A minibinder for a 4'-phosphopantetheinyl transferase, residue by residue

The target, a 4'-phosphopantetheinyl transferase family protein from Pseudoramibacter alactolyticus: MDKLMIYWAPAASLKGTVHSVIEELAARALRDQGVVPPVRFGRAAHGKPFLPDDPHRHFNGSHSGGIAVCAFWERPLGIDLQQVSAKPRAQAIARRLMHPNEVARLAASADAERLFFRLWAQKEAVMKATGDGFALPMSRFEVRQTGGGAQVVGVGLSGWTLAPVPGFPGFEAWVCVRGTVPVMAVRALPLR

The starting design, a minibinder of 63 residues: MKKKFTDDEFFKAIRKLMEFLQNNDDEEEAKEEFEKMKSLVTTEEQKDIYEFFKEMFEKGVFF

Co-folded model of the target and the binder:
Amino acid sequence: MDKLMIYWAPAASLKGTVHSVIEELAARALRDQGVVPPVRFGRAAHGKPFLPDDPHRHFNGSHSGGIAVCAFWERPLGIDLQQVSAKPRAQAIARRLMHPNEVARLAASADAERLFFRLWAQKEAVMKATGDGFALPMSRFEVRQTGGGAQVVGVGLSGWTLAPVPGFPGFEAWVCVRGTVPVMAVRALPLR
Amino acid sequence: MKKKFTDDEFFKAIRKLMEFLQNNDDEEEAKEEFEKMKSLVTTEEQKDIYEFFKEMFEKGVFF
Repeated sequence: MDKLMIYWAPAASLKGTVHSVIEELAARALRDQGVVPPVRFGRAAHGKPFLPDDPHRHFNGSHSGGIAVCAFWERPLGIDLQQVSAKPRAQAIARRLMHPNEVARLAASADAERLFFRLWAQKEAVMKATGDGFALPMSRFEVRQTGGGAQVVGVGLSGWTLAPVPGFPGFEAWVCVRGTVPVMAVRALPLR
Repeated sequence: MKKKFTDDEFFKAIRKLMEFLQNNDDEEEAKEEFEKMKSLVTTEEQKDIYEFFKEMFEKGVFF
């Protein structure tokens, strides 16, 4: 693979199959990539889906606001998509679940709802990339906002890199990858 | 009179449920656990947080 491939589709177009929304999107994306069906999905120790028949192909998915995304790369990754909406209790949620520096930043923000969904997407992307999910508490690491990006700060997390995914107005979309972030390509499914 | 969640009890219950759900794909059991928690929610803050996590579960994307 020479690009991190990101596929998206309306979630409604993925329902009514034998797969979950994310597994169905991933199966269709794999056909676009030339993988011959059927595709098997396994689950790792903390529930992260993987491809047991192609372990060097890593993937992760998310859906929010009627949109599903999935990303593919040759190294471990996570992707998270969050529709930005009114969240009147963002500060209360953050105070309980997020890093104290992030809570302080939210309290000082002129657009706390956008920043809340940004932090949530970034932190979920990290937790999904490591394969830990909620076994990695959000309060145990910090995401620091930088000019157009973000930095992960936490014990054992220095090898993980965050990048925004463009092309989703009204959403926060972020990937977290092991090592250097490659060139990304975003593709709608179906291809027509 | 049924016991209602303190904020600390509520967040412990939410975290435990999310860890359970990421390791278990029994959708009906998950719905039952959310319904139990809903009946114990005592504040508007807890309700908003409960609905946030329920929406995330219904999306099927803790991974």

Every structure and effect described here is computed, and none rests on a binding measurement.

The site has a nonpolar middle, formed by target I93, L97, F116, W120 and F134, which the binder covers with F11 and M18 from helix 1 and I49, F52, F53 and M56 from helix 3. Along a basic edge, target R89, R95 and R96 form salt bridges with binder D48, E45 and D8, respectively. Binder Q22 hydrogen-bonds to the backbone of the target loop carrying F134, and the binder's terminal F63 lies between that loop and target residues H46 to P49. Each variant is built on, and compared with, the best design so far, called the template.

1. For the binder carrying F to Y at position 11, Q to Y at position 22 and G to N at position 60, predicted association is less favorable than for the template. In the template, F11 rests against target R96 and L97, Q22 hydrogen-bonds to the backbone of target D132 and F134, and G60 grazes target H63. The variant cannot be placed reliably on the target, so its contacts offer no way to apportion the loss.

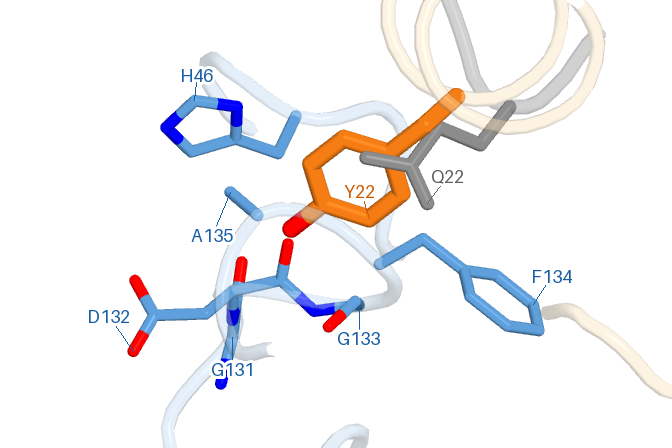
Q to Y at position 22, with the old side chain in gray, the new one in orange and target residues, including D132, G133 and F134, in blue. Each close-up shows one of several predicted models, with close polar atoms joined by dashes; the text goes by what most predictions agree on, which may be fewer bonds.

2. With Q to I at position 22 and G to Q at position 60 introduced, the modelled affinity falls. Again, no dependable bound structure emerges. Isoleucine lacks the amide that links binder Q22 to the target backbone, which is a plausible cost, although adding a side chain beside target H63 could also matter.

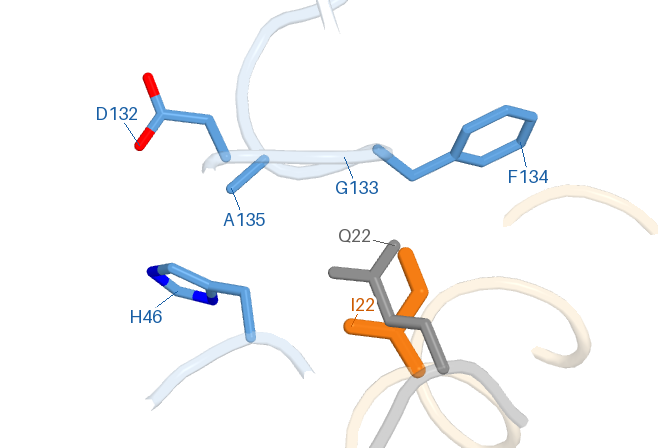
Q to I at position 22, beside target H46, D132 and F134.

3. The binder bearing D to E at position 8, M to N at position 18 and F to L at position 53 is predicted to engage the target less tightly than the template does. Binder D8 pairs with target R96, M18 touches target F134, and F53 lies against target L97, W120 and F134. A short, polar asparagine may cover an aromatic ring poorly, but the variant's placement is uncertain and no single replacement can be blamed.

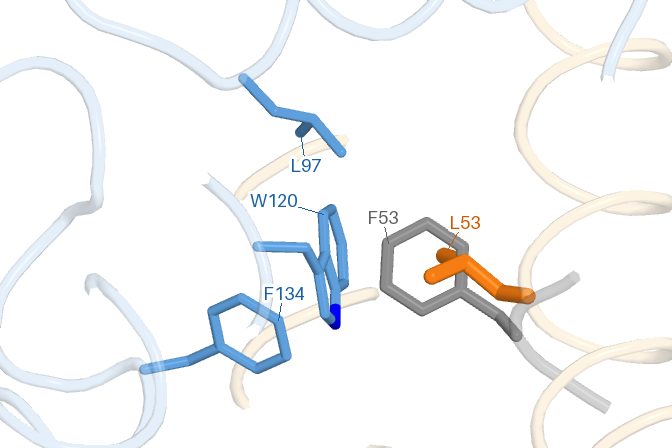
F to L at position 53, with target L97, W120 and F134.

4. The computed result for F to Y at position 52 is weaker binding. Binder F52 nestles among target K87, I93, F116 and W120. Tyrosine adds only a hydroxyl, yet the variant has no trustworthy bound arrangement. A reasonable inference is that this largely nonpolar pocket lacks either the room or a hydrogen-bond partner for that group.

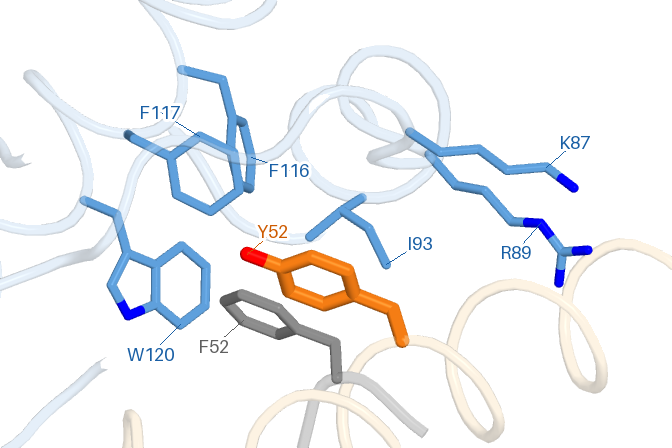
F to Y at position 52, among target K87, I93, F116 and W120.

5. K to N at position 2, Q to V at position 22 and F to W at position 63 are expected to leave the binder holding the target less tightly. Position 2 has no lasting target contact in either form. Binder V22 touches target F134 but gives up the glutamine's hydrogen bonds. Binder W63 occupies much the same site as F63, without reaching target H46, G131 or D132. The missing hydrogen bonds are a likely cost, though not an isolated one, and the starting design remains the template.

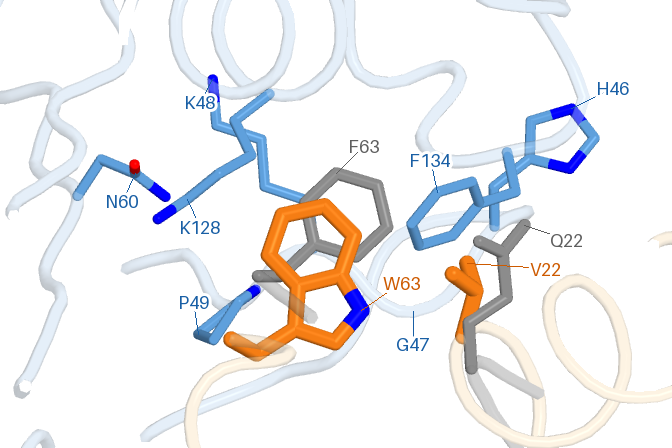
F to W at position 63 and Q to V at position 22, with target H46 to P49, K128 and F134.

6. For the binder carrying E to V at position 19, predicted association is more favorable than for the template. The glutamate, on helix 1, only brushes target F134, whereas valine settles against it. A salt bridge also appears between binder E45 and target R96. The likely explanation is that a nonpolar side chain can bury the aromatic ring without the cost of stripping water from a charge. V19 is carried forward.

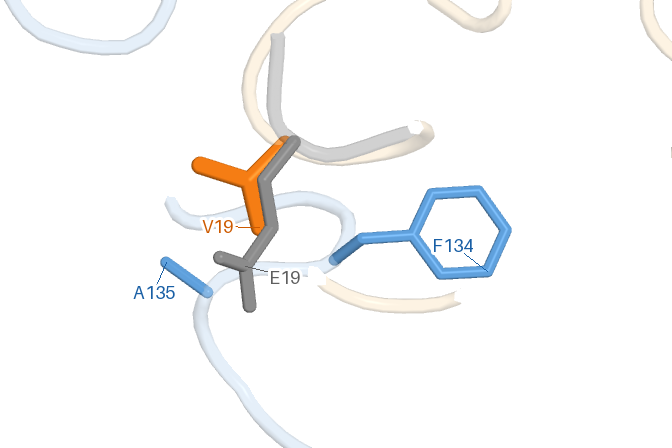
E to V at position 19, beside target F134 and A135.

7. With F to Y at position 57, G to K at position 60 and F to W at position 63 introduced, the predicted affinity rises. Binder F57 has no regular partner, but Y57 leans on target H19 and hydrogen-bonds to it. Binder K60 just reaches target H63. W63 keeps the phenylalanine's contacts and adds hydrogen bonds to the backbone of target H46 and G47, while binder N23 also meets G47. Aromatic rings with a polar group seem to suit this region, although W63 also appears in the unfavorable variant 5 and the credit here is shared. All three replacements enter the template.

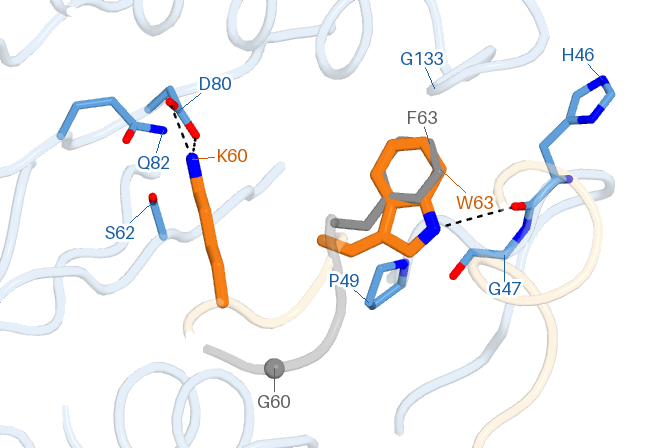
F to W at position 63 and G to K at position 60, with target H46, G47, P49, D80 and Q82.

8. The binder bearing Q to E at position 22 is modelled to engage the target less tightly than the template does. Q22 hydrogen-bonds to the backbone of target H46, D132 and F134, and E22 keeps only the bond to F134. Binder N23 loses its packing against target G47, and W63 its hydrogen bond there. Glutamate has nearly the shape of glutamine but cannot donate to backbone carbonyls, so this lone replacement suggests that the amide itself matters.

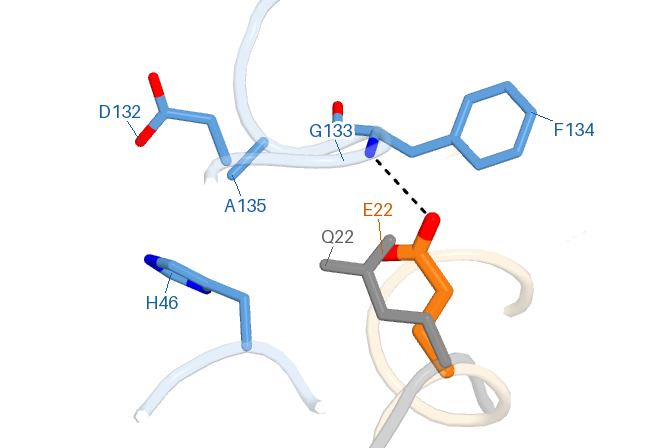
Q to E at position 22, facing target H46, D132, G133 and F134.

9. Much weaker binding is computed for F to Y at position 11, N to H at position 23 and E to S at position 27. Binder residue 11 trades target L97 for R96. H23 still touches target H46 but lacks the asparagine's hydrogen bond to the G47 backbone, and the shorter S27, on helix 2, no longer reaches target H19. Binder D8 also loses its salt bridge, and binder R15 and V19 let go of target F134. The losses suggest that helix 1 as a whole sits less well.

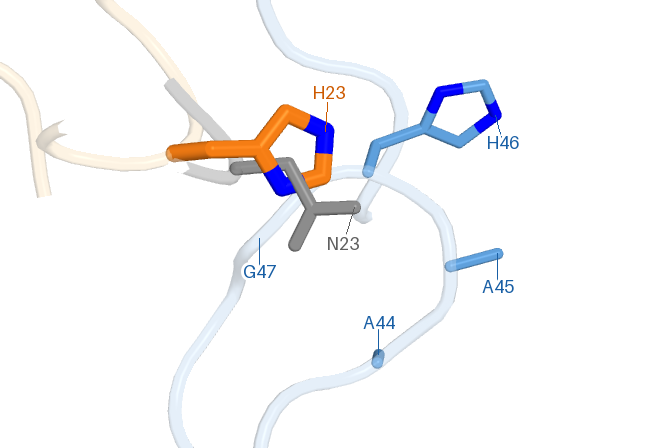
N to H at position 23, beside target A44 to G47.

10. M to Q at position 56 and V to G at position 61 are expected to leave the binder holding the target more tightly. Binder M56 lies against target W120 and F134, while Q56 stays against W120 and adds a hydrogen bond to it. Binder G61 gives up the valine's contact with target H63 and only skims target V18 and H19. Next door, binder K60 gains hydrogen bonds to target Q82 and the backbone of L81. The amide may suit the tryptophan's ring NH, and glycine may let the end of helix 3 adjust. Both replacements are kept.

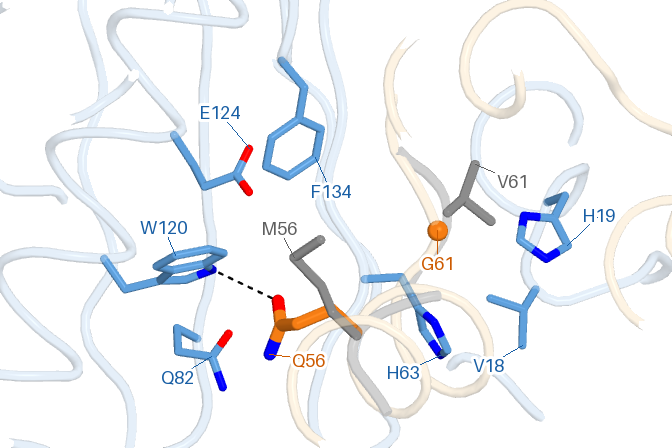
M to Q at position 56 and V to G at position 61, with target V18, H19, H63, Q82 and W120.

11. For the binder carrying V to I at position 19, D to A at position 48 and F to L at position 62, predicted association is about on par with the template's. I19 covers target F134 and A135 as valine does. A48 loses the salt bridge to target R89, but binder E44 forms one instead. L62 largely withdraws from target F134, while binder R15 gains contacts with target A135 and P137. Gains and losses may cancel, and the template is unchanged.

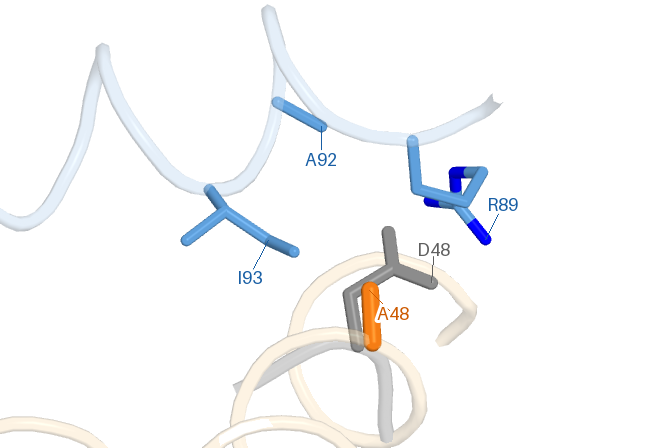
D to A at position 48, near target R89, A92 and I93.

12. With E to R at position 32, I to V at position 49 and F to L at position 53 introduced, the computed affinity rises. Position 32, on helix 2, makes no sustained contact before or after. Binder V49 keeps target R96 and L97 but loses I93. L53 keeps target L97 and F134 and adds W120, and binder Q56 takes over from K60 in hydrogen-bonding to target Q82. Smaller nonpolar side chains may let helix 3 seat more comfortably. L53 also occurs in the unfavorable variant 3, so its own contribution is unresolved. All three replacements join the template.

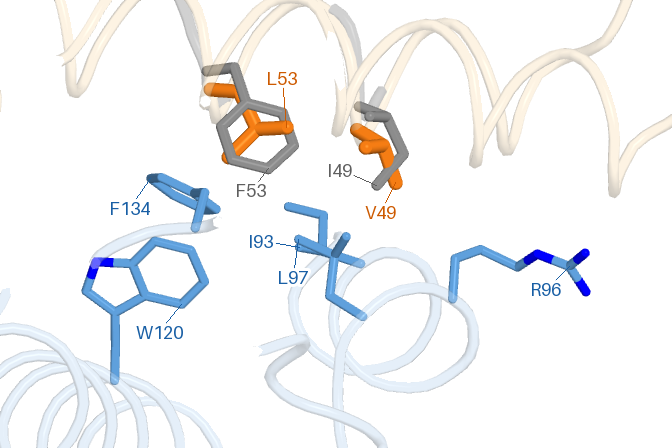
I to V at position 49 and F to L at position 53, with target I93, R96, L97, W120 and F134.

13. The binder bearing R to D at position 15, Q to E at position 22 and F to I at position 52 is predicted to engage the target far less tightly than the template does. Binder R15 and Q22 both hydrogen-bond to the backbone of the target's F134 loop. In the variant the binder moves, with D15 pairing with target R96 and E22 with target R140. I52 loses target K87, and V19 leaves target F134 and A135. The new salt bridges appear to be a poor exchange for the original grip on the loop.

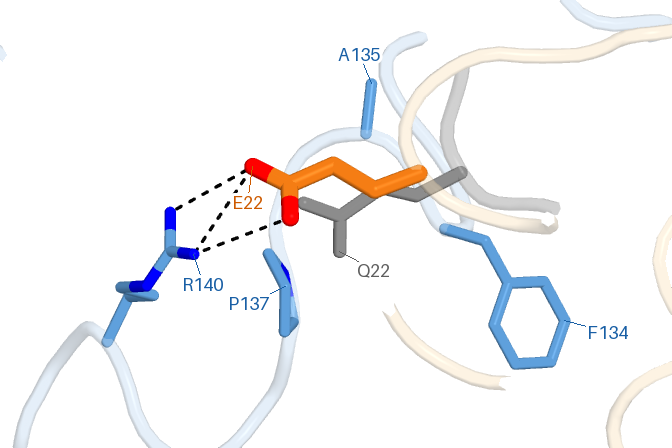
Q to E at position 22, with the old binder superimposed on the new pose, near target F134, A135, P137 and R140.

14. The computed result for M to A at position 37 and K to N at position 59 is weaker binding. Binder K59 only grazes target V18 and H63, whereas N59 hydrogen-bonds to target S64, G65 and Q83. The binder repositions, however, so that M18 leaves target F134 and Q22 loses its bond to target D132. Position 37 has no stable target contact, so any effect from it is presumably indirect, perhaps through the packing of helix 2.

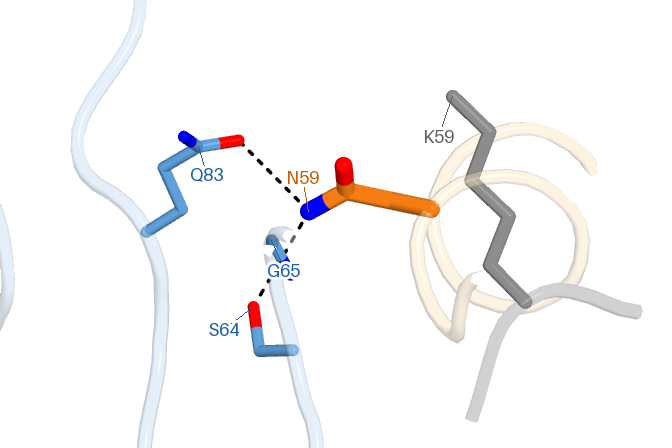
K to N at position 59, with target S64, G65 and Q83.

15. V to F at position 19, D to E at position 48 and Q to V at position 56 are expected to leave the binder holding the target much less tightly. The binder is again displaced, and the bulky F19 lies on target H46 and G133 instead of F134 and A135. E48 keeps its charge but loses the salt bridge to target R89, and V56 cannot make the glutamine's hydrogen bonds to target Q82 and W120. Any of these could contribute.

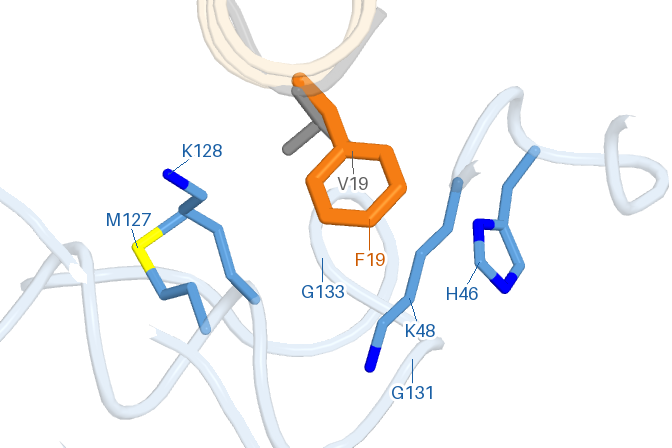
V to F at position 19, with the old binder superimposed on the new pose, near target H46, K128 and G133.

16. For the binder carrying I to L at position 14 and D to A at position 48, predicted association roughly matches the template's. Neither residue at position 14 keeps contact with the target. Binder A48 still touches target R89 without the salt bridge. As in variant 11, that ion pair seems dispensable, perhaps because water competes well for charges at an interface's edge. Neither replacement is kept.

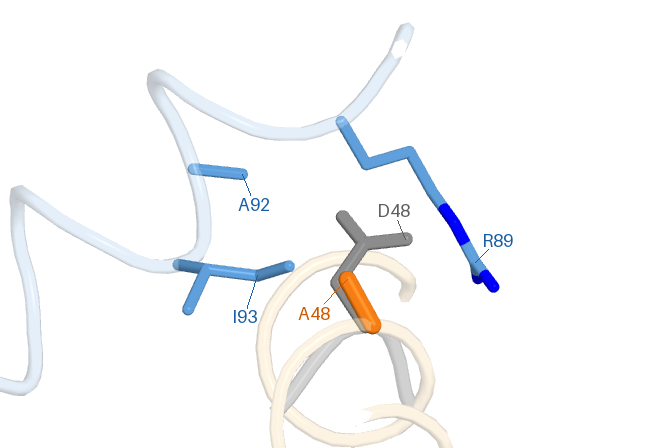
D to A at position 48, beside target R89, A92 and I93.

The best design overall is variant 12, which is predicted to bind far more tightly than the starting design. It carries V19, R32, V49, L53, Q56, Y57, K60, G61 and W63.

Its sequence: MKKKFTDDEFFKAIRKLMVFLQNNDDEEEAKREFEKMKSLVTTEEQKDVYEFLKEQYEKKGFW

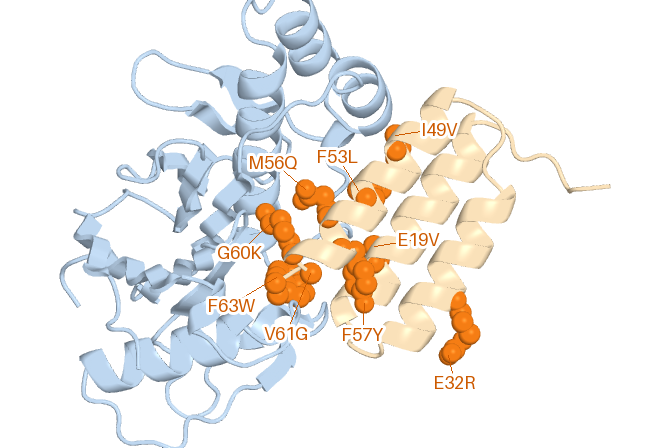
The whole final complex, with the target in pale blue, the binder in pale orange and side chains that differ from the start as orange spheres.

Against this target, the predictions favor a closely fitted nonpolar center. Binder F52 fills the pocket lined by target I93, F116 and W120, medium-sized V49 and L53 cover target L97, and binder M18, F62 and a compact, branched residue at position 19 surround target F134.

Around that center, they favor hydrogen-bond donors. Binder Q22 and R15 hold the backbone of the target's F134 loop, Q56 bonds to target Q82 and W120, Y57 to target H19, and W63 to the backbone of target H46, while binder K60 pairs with target D80. Of these, only Q22 is examined in isolation. Acidic binder residues complement target K87, R89 and R96, although the charge at binder position 48 appears optional.

The predictions argue against a hydroxyl on binder F52, glutamate at position 19 and giving up the amide at position 22. With less certainty, since these replacements come in groups, they also discourage a bulky ring at position 19 and new polar contacts gained at the price of moving helix 1 from its seat on the target's F134 loop.